The starting design was a nanobody modelled against a nuclear transport factor 2 family protein from Bacillaceae, and it made most of its contacts through CDR3.

Target sequence: MKVSNVSNLVRQYFTAYETKNKKTLDVLLSENFQFNSPVDDHINKKAYLQRCWPSSKHIQAYDIQNLLADGNEAVIRYECWLKSGTSYRNMEYFKIVGDKIEEIDVYFGYDLRKEFFSSAEGGNDG

Starting nanobody: EVQLQASGGGLVQAGGSLRLSCAASRSDISIYTMGWYRQAPGKQRELVASIFPSGDTNYPDSVKGRFAISRDNAENTVYLQMNSLKPEDTAVYYCNTLTSIGLQFWGQGTQVTVSS

In silico complex, binder last:
Amino acid sequence: MKVSNVSNLVRQYFTAYETKNKKTLDVLLSENFQFNSPVDDHINKKAYLQRCWPSSKHIQAYDIQNLLADGNEAVIRYECWLKSGTSYRNMEYFKIVGDKIEEIDVYFGYDLRKEFFSSAEGGNDG
Amino acid sequence: EVQLQASGGGLVQAGGSLRLSCAASRSDISIYTMGWYRQAPGKQRELVASIFPSGDTNYPDSVKGRFAISRDNAENTVYLQMNSLKPEDTAVYYCNTLTSIGLQFWGQGTQVTVSS
């Protein structure tokens, strides 16, 4: 699998979230898909679509800072901007099998002190 | 979106109990991880309880066995039962929603004060 194809699949995944296109997301994910995050580990495609996809309604845009691909794997570093005007940062690992996303591992990178104090103090949420 | 309203704080003597409530609106919380955090003056905010969509719970050692988180999906509400309270439990308590992809929504805090 070429590196450019892997990068394109990863970008399409985030575009599906930005455009709220669940059908495109469903096509991108393999039937053997596994999702892992600090709060939801080893969930399958059905559970992922039920539990993770609804969050898309809060998302305004992704600011992709790095997308690095090697073979059938990729890692992405991004800032996600919410419709509320706040943001968070994540890193995610992607594994591609065929032309489908087989696995995503999410690593949270938000700064609790920054978000907490800006909400409590009436400051900037970004 | 998700709006969270925490309540149930107050003044209690050491050894006593309190039950905190966190009512959610504008989203069904049954699909989210819900958590209770606390922050004492001059300290960092710390997790004291979490409950996952599966129903599994997690507690730090400092409150394990004394605090219990529960969820009522029909009422769209999360609770924190706090027993055997100690002066060191004095803090502002916050609830939040944490989605599997990393979005967080926070409620306003409720003050818990445990007198010796």
């Amino acid at each position: 699998m070429k590196v450019s194809n892997v990068s394109n699949l990863v970008r399409q995944y985030f575009t599906a979230y930005e455009t709220k296109n669940k059908k495109t997301l469903d096509v991108l994910l393999s039937e053997n898909f596994q999702f892992n995050s600090p709060v939801d580990d080893h969930i399958n495609k059905k559970a992922y679509l039920q539990r993770c996809w609804p969050s898309s309604k809060h998302i305004q845009a992704y600011d992709i800072q790095n997308l690095l691909a090697d073979g059938n794997e990729a890692v992405i570093r991004y800032e996600c901007w919410l419709k509320s005007g706040t943001s968070y940062r994540n890193m995610e690992y992607f594994k591609i099998v065929g032309d489908k996303i087989e696995e995503i591992d999410v690593y949270f990178g938000y700064d609790l002190r920054k978000e907490f104090f800006s909400s409590a103090e009436g400051g900037n949420d970004g | 979106e998700v709006q969270l309203q925490a309540s149930g704080g107050g003044l209690v003597q050491a050894g006593g109990s309190l039950r905190l409530s966190c009512a959610a609106s504008r989203s069904d919380i049954s699909i989210y991880t819900m958590g209770w955090y606390r922050q004492a003056p001059g300290k960092q905010r710390e997790l004291v309880a979490s409950i996952f969509p599966s129903g599994d719970t997690n507690y730090p050692d400092s409150v394990k066995g004394r605090f219990a988180i529960s969820r009522d999906n029909a009422e769209n509400t999360v609770y924190l039962q706090m027993n055997s309270l100690k002066p060191e439990d004095t803090a502002v308590y916050y609830c939040n929603t944490l989605t599997s992809i990393g979005l967080q929504f926070w409620g306003q805090g409720t003050q818990v004060t445990v007198s010796s």

Numbering runs sequentially along each chain and follows no antibody scheme. In CDR3, L98 lay against target V39 and F108, S100 hydrogen-bonded to target S37 and D40, and I101 reached in among target F35, C52 and S55. Further along the loop, L103 met target H58, I59, L82 and Y88, Q104 met target Y110, and F105 rested on target H58. Outside CDR3, I31 contacted target R51 and P54, T33 and F52 shared target V39, and framework Q44 and R45 leaned on target R113 and F116.

All the structures here, and every verdict on binding, came from computation rather than experiment. Each round modified the incumbent, the best design up to that point, and was compared with it.

Round 1 combined S54Q in CDR2 with F105Y in CDR3. S54 had no consistent partner, while F105 lay against target H58. The pair ranked lower and was dropped. The variant could not be placed reliably, so there were no new contacts to interpret, and either substitution could have been responsible.

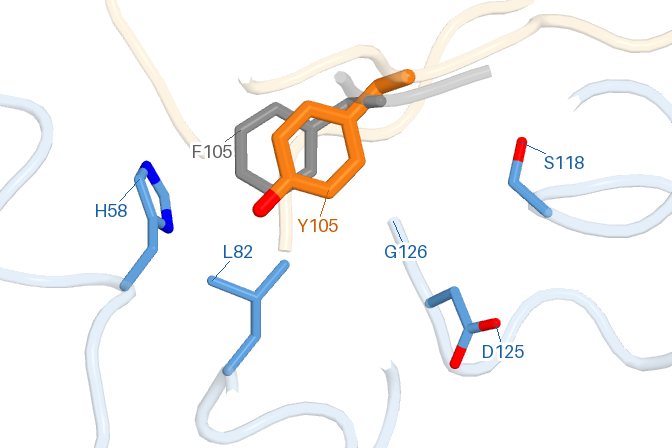
F105Y is shown with target H58 and L82, with the old side chain in gray, the new one in orange and target residues in blue. These views use one predicted model apiece and draw its polar contacts as dashes; the text goes by what most predictions agree on, which may be fewer bonds.

Round 2 made T99S, at a CDR3 residue that only grazed target V39, S55 and F108. Predicted affinity rose, and this became the incumbent. Serine kept the same faint contacts, but nanobody Y32 gained a hydrogen bond to target H58. Removing threonine's methyl group may have let the loops settle differently, though the contacts at 99 itself did not explain the gain.

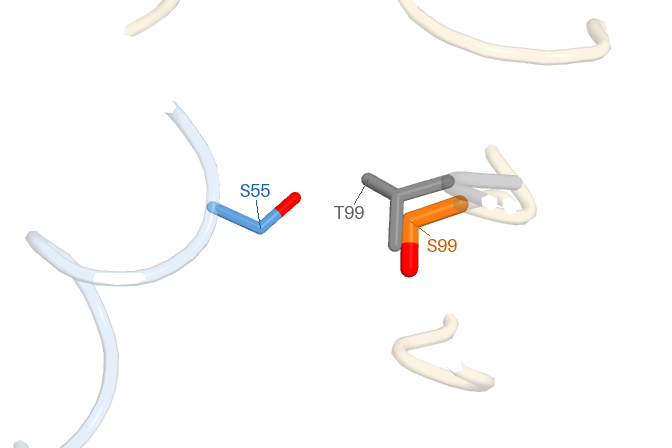
T99S is shown beside target S55.

Round 3 tried I101W. The isoleucine sat against target F35, C52 and S55, with its backbone hydrogen-bonded to target N90. The variant was predicted to bind more weakly and was discarded. No dependable binding geometry emerged, and one plausible reading is that the broad, rigid indole did not fit the space isoleucine had occupied.

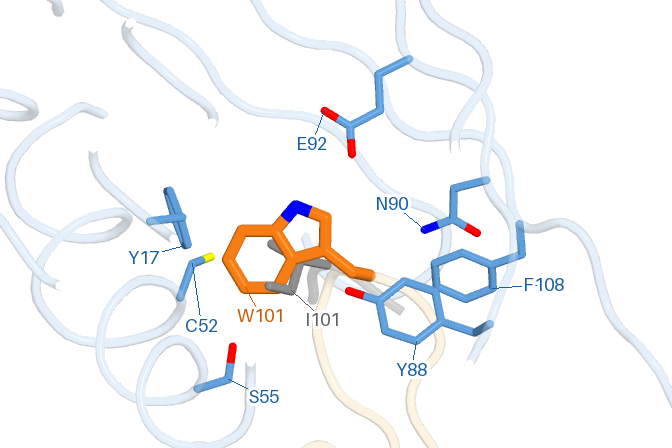
I101W is shown among target Y17, C52, S55, Y88, N90 and F108.

Round 4 paired S54E with I101L, changing the unengaged CDR2 serine and that same isoleucine against target F35, C52 and S55. Together they were expected to enhance affinity, and both were carried forward. L101 kept target F35, C52 and the backbone bond to N90, while exchanging S55 for Y17. E54 formed a salt bridge with target R51 but also came close to the negatively charged target D40, and nanobody R45 picked up target E115. Either better packing or the new charge pair could have helped, and this round alone could not separate them.

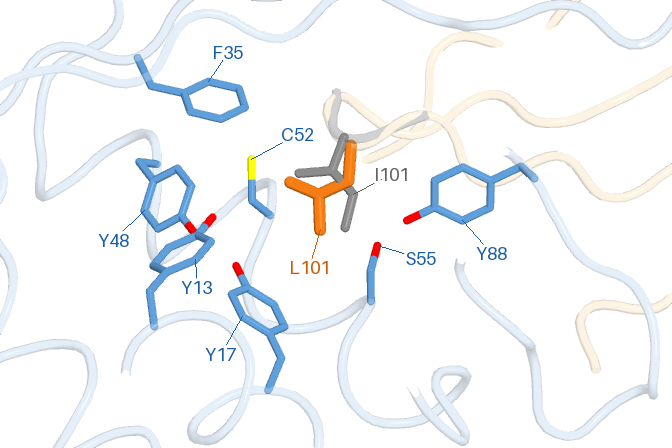
I101L is shown with target Y13, Y17, F35, Y48, C52 and S55.

Round 5 made L101I with E54 left in place, replacing the leucine that contacted target Y17, F35 and C52. It ranked lower, so leucine stayed. Isoleucine returned to target S55 and lost Y17. Nanobody R45 also left target E115, and E54 was no longer close to target D40. This comparison isolated a preference for leucine in the E54 background. Leucine branches one carbon further from the backbone than its isomer, which probably helped it reach the Y17 ring.

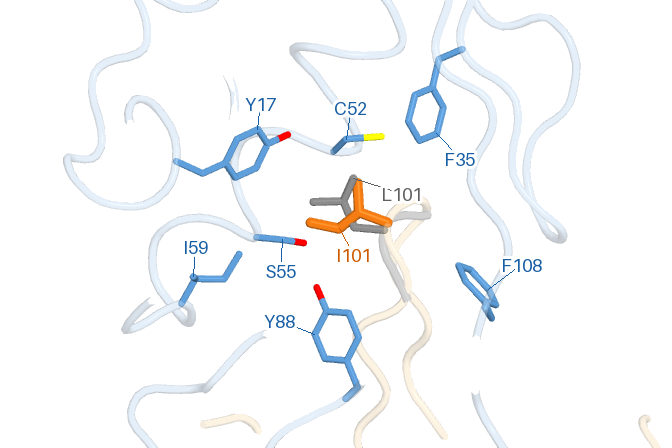
L101I is shown with target Y17, F35, C52 and S55.

Round 6 introduced L101E, again at the leucine nestled against target Y17, F35 and C52. Predicted affinity fell sharply, and the incumbent stood. Glutamate kept target F35 and the N90 backbone bond and hydrogen-bonded to target Y13, but it lost Y17 and C52 and approached the like-charged target E92. Nanobody L103 and F105 lost their contacts with target S55 and L82 respectively, although R45 gained target F117. Burying a carboxylate near another acid likely cost much more than one hydrogen bond could repay.

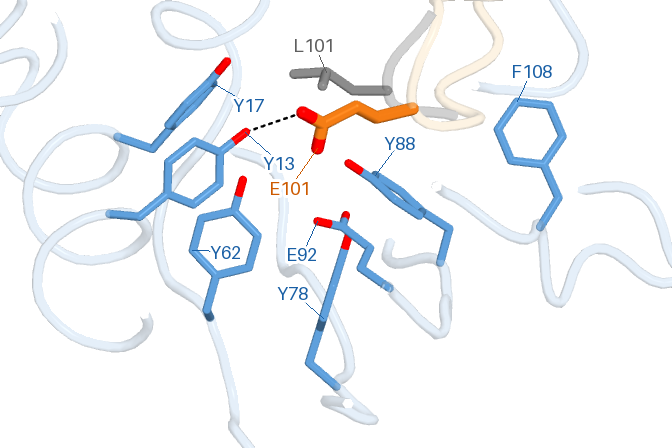
L101E is shown with target Y13, Y17, Y62, Y78 and E92.

Round 7 moved one residue along CDR3 with G102F. The glycine made only glancing contact with target Y88 and F108. This variant ranked far lower and was not kept. It had no trustworthy placement on the target, leaving the cause uncertain. Glycine fits tight spaces and allows backbone angles that other residues resist, and the loop may have needed either property.

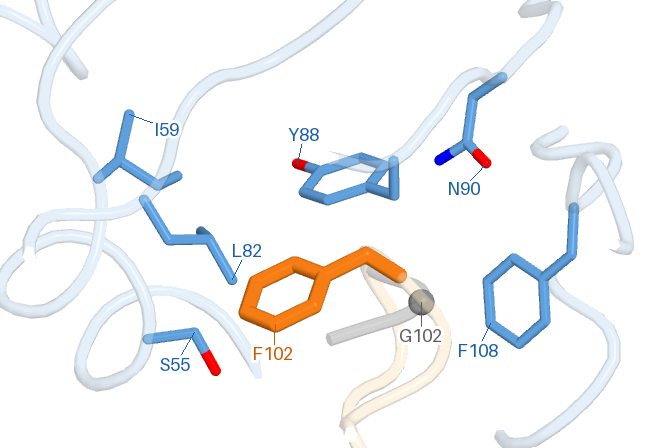
G102F is shown with target Y88, N90 and F108.

Round 8 tested L101R, giving up leucine's nonpolar fit against target Y17, F35 and C52. The substitution was expected to reduce affinity, and leucine was retained. Arginine contacted target Y13, Y17 and F35, hydrogen-bonded to Y62, kept the N90 backbone bond and formed a salt bridge with E92. Nanobody S27 and S100 also gained contacts, while R45, L103 and F105 lost target E115, S55 and L82 respectively. Charge complementarity may explain why the setback was smaller than with glutamate. Even so, stripping water from a long, charged side chain and disturbing its neighbours apparently outweighed the new bonds.

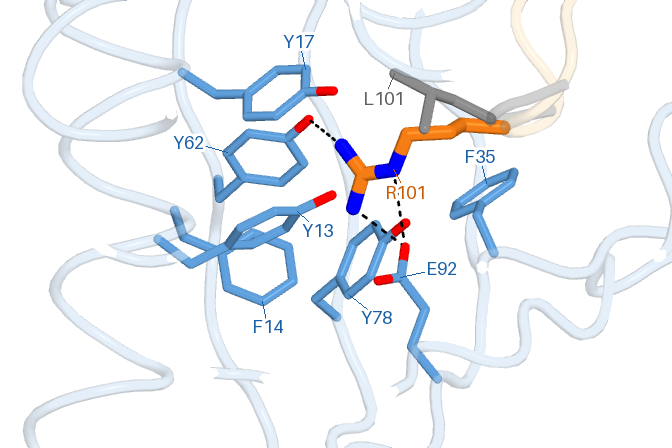
L101R is shown with target Y13, Y17, F35, Y62 and E92.

Round 9 made L98P near the start of CDR3, where leucine lay across target V39 and F108. The design was predicted to bind much more weakly and was set aside. No convincing complex was obtained. Proline has less reach than leucine, lacks a backbone NH and restricts the chain, so lost packing and a distorted loop were both reasonable explanations.

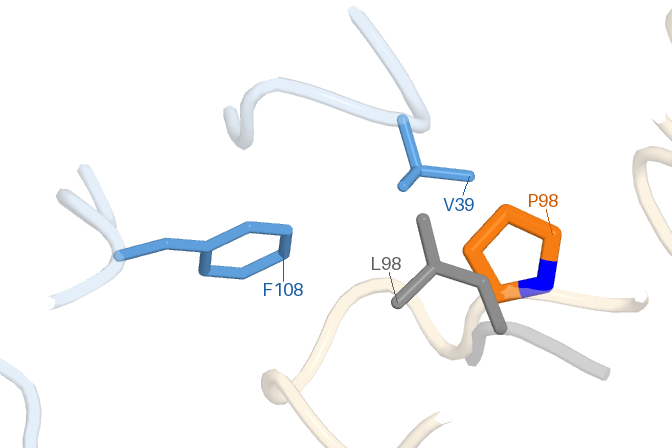
L98P is shown with target V39 and F108.

Round 10 brought P53I to CDR2, replacing a proline with no lasting target contact. This design was predicted to bind more tightly and took over as incumbent. I53 settled against target R51, the residue already paired with nanobody E54. Arginine has a hydrocarbon stem below its charged tip, so it can accept a nonpolar neighbour as well as an acidic one. That extra packing was the likely benefit, though freeing the backbone from proline could also have contributed.

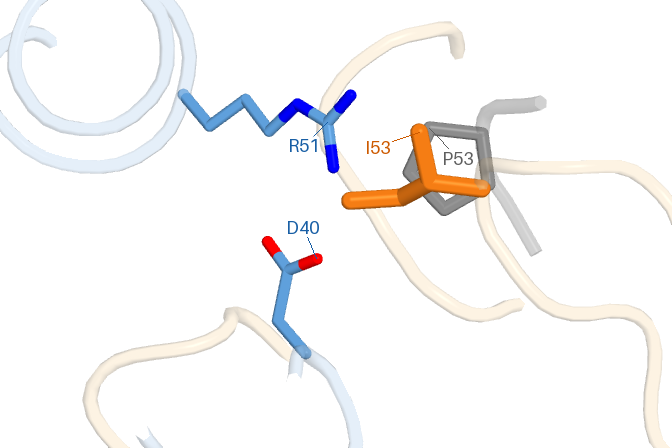
P53I is shown with target D40 and R51.

Round 11 combined S27K in CDR1 with F52D in CDR2. S27 brushed target K57 and H58, and F52 covered target V39. The pair ranked far lower, and neither was adopted. K27 only skimmed target H58 and D52 had no stable partner, although nanobody Y37 gained a hydrogen bond to the backbone of target L112. Uncovering V39 was a plausible cost, but so was placing a lysine near target K57, and the blame could not be assigned.

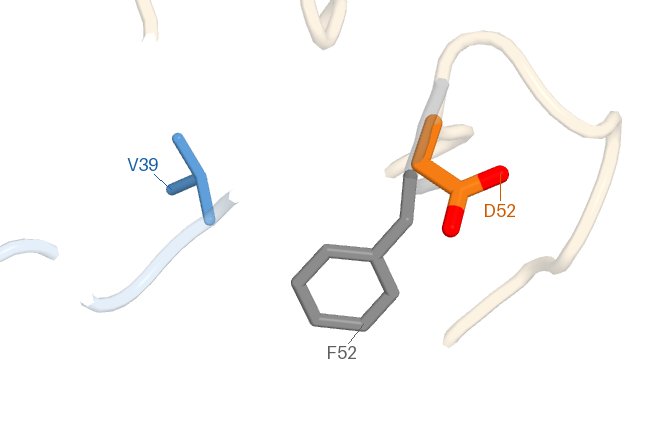
F52D is shown with target V39.

Round 12 tried G102Y, at the glycine now lightly touching target Y88, F108 and Y110. A large drop in predicted affinity followed, and glycine stayed. Yet the tyrosine contacted target Y88, N90, F108, G109 and Y110 and hydrogen-bonded to E115. Nanobody T33, S100 and L101 gained contacts too, while F105 lost target L82. The richer interface did not account for the result. As with phenylalanine, accommodating a ring here may have strained or crowded the loop.

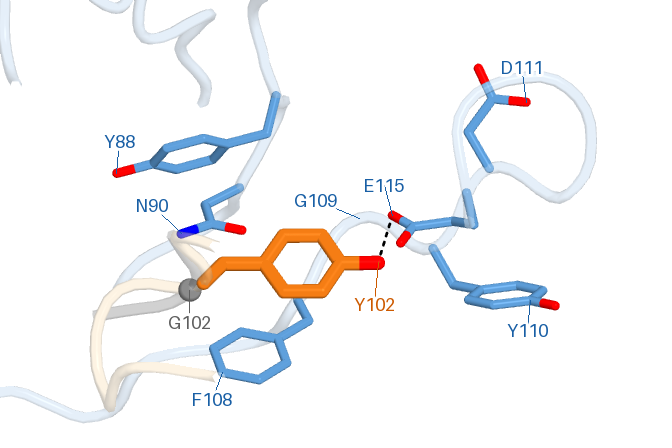
G102Y is shown with target Y88, N90, F108, G109, Y110 and E115.

Round 13 made F52Y, adding a hydroxyl to the CDR2 ring that rested on target V39. Predicted affinity was essentially unchanged, and the incumbent remained. Tyrosine touched V39 only lightly, which suggested that close packing there was not critical, at least while an aromatic ring was present.

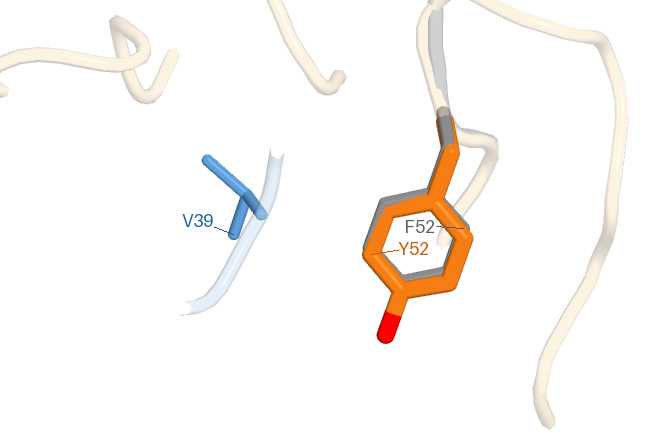
F52Y is shown with target V39.

Round 14 tested S27A, at the CDR1 serine on the fringe of target K57 and H58. It ranked about level with the incumbent and was not taken up. Alanine made no persistent contact, so the serine hydroxyl probably contributed little. That still did not show whether lysine had been harmless in round 11.

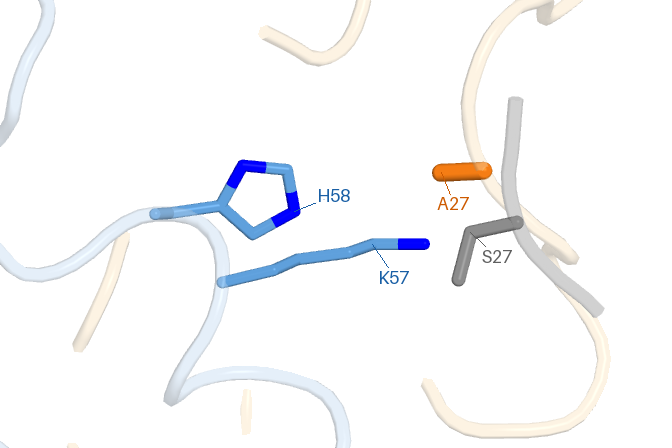
S27A is shown with target K57 and H58.

Round 15 made G102W, replacing the glycine that skirted target Y88, F108 and Y110. It was expected to reduce affinity greatly and was rejected. The variant could not be positioned with confidence. All three aromatic replacements had thus fared much worse than glycine, consistent with a need for little bulk or unusual backbone freedom.

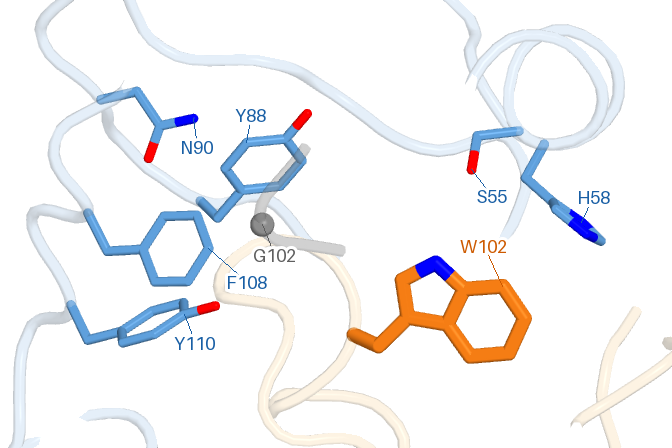
G102W is shown laid onto the earlier design's pose, with target Y88, N90, F108 and Y110.

The best design overall was the one from round 10, carrying P53I, S54E, T99S and I101L. It ranked far higher than the start, with a confidently predicted interface.

Final nanobody: EVQLQASGGGLVQAGGSLRLSCAASRSDISIYTMGWYRQAPGKQRELVASIFIEGDTNYPDSVKGRFAISRDNAENTVYLQMNSLKPEDTAVYYCNTLSSLGLQFWGQGTQVTVSS

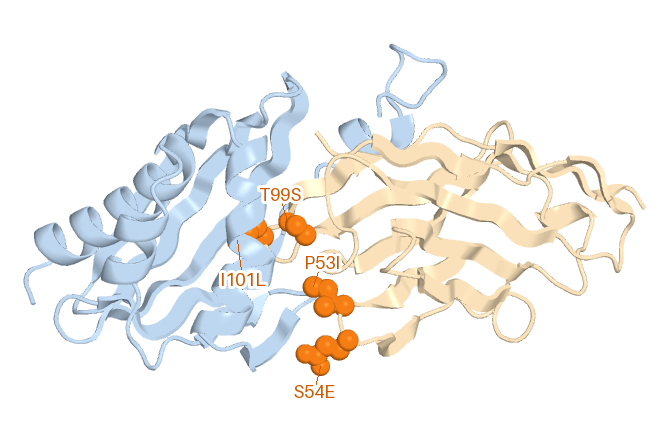
The whole final complex is shown with the target in pale blue, the nanobody in pale orange and the side chains that differ from the start as orange spheres.

For this target, the predictions favored a compact, largely nonpolar CDR3 anchored by its backbone. Position 101 did best with leucine against target Y17, F35 and C52, with a backbone hydrogen bond to target N90. Around it, L98 covered target V39 and F108, S100 bonded to target S37 and D40, and L103, Q104 and F105 spanned target S55, H58, L82, Y88 and Y110, although 100, 103 and 104 were never varied. Serine was preferred to threonine at 99, and glycine to any aromatic tried at 102.

In CDR2, the predictions favored isoleucine over proline at 53, against target R51, and accepted phenylalanine or tyrosine at 52. E54 supplied a salt bridge to that same arginine, but sat near target D40 and had no separately established benefit. The substitutions to avoid were tryptophan or a charge at 101, especially an acid near target E92, along with rings at 102, proline at 98, and the pairs S27K with F52D and S54Q with F105Y. Added contacts alone were a poor guide, since R101 and Y102 both made more of them and still ranked lower.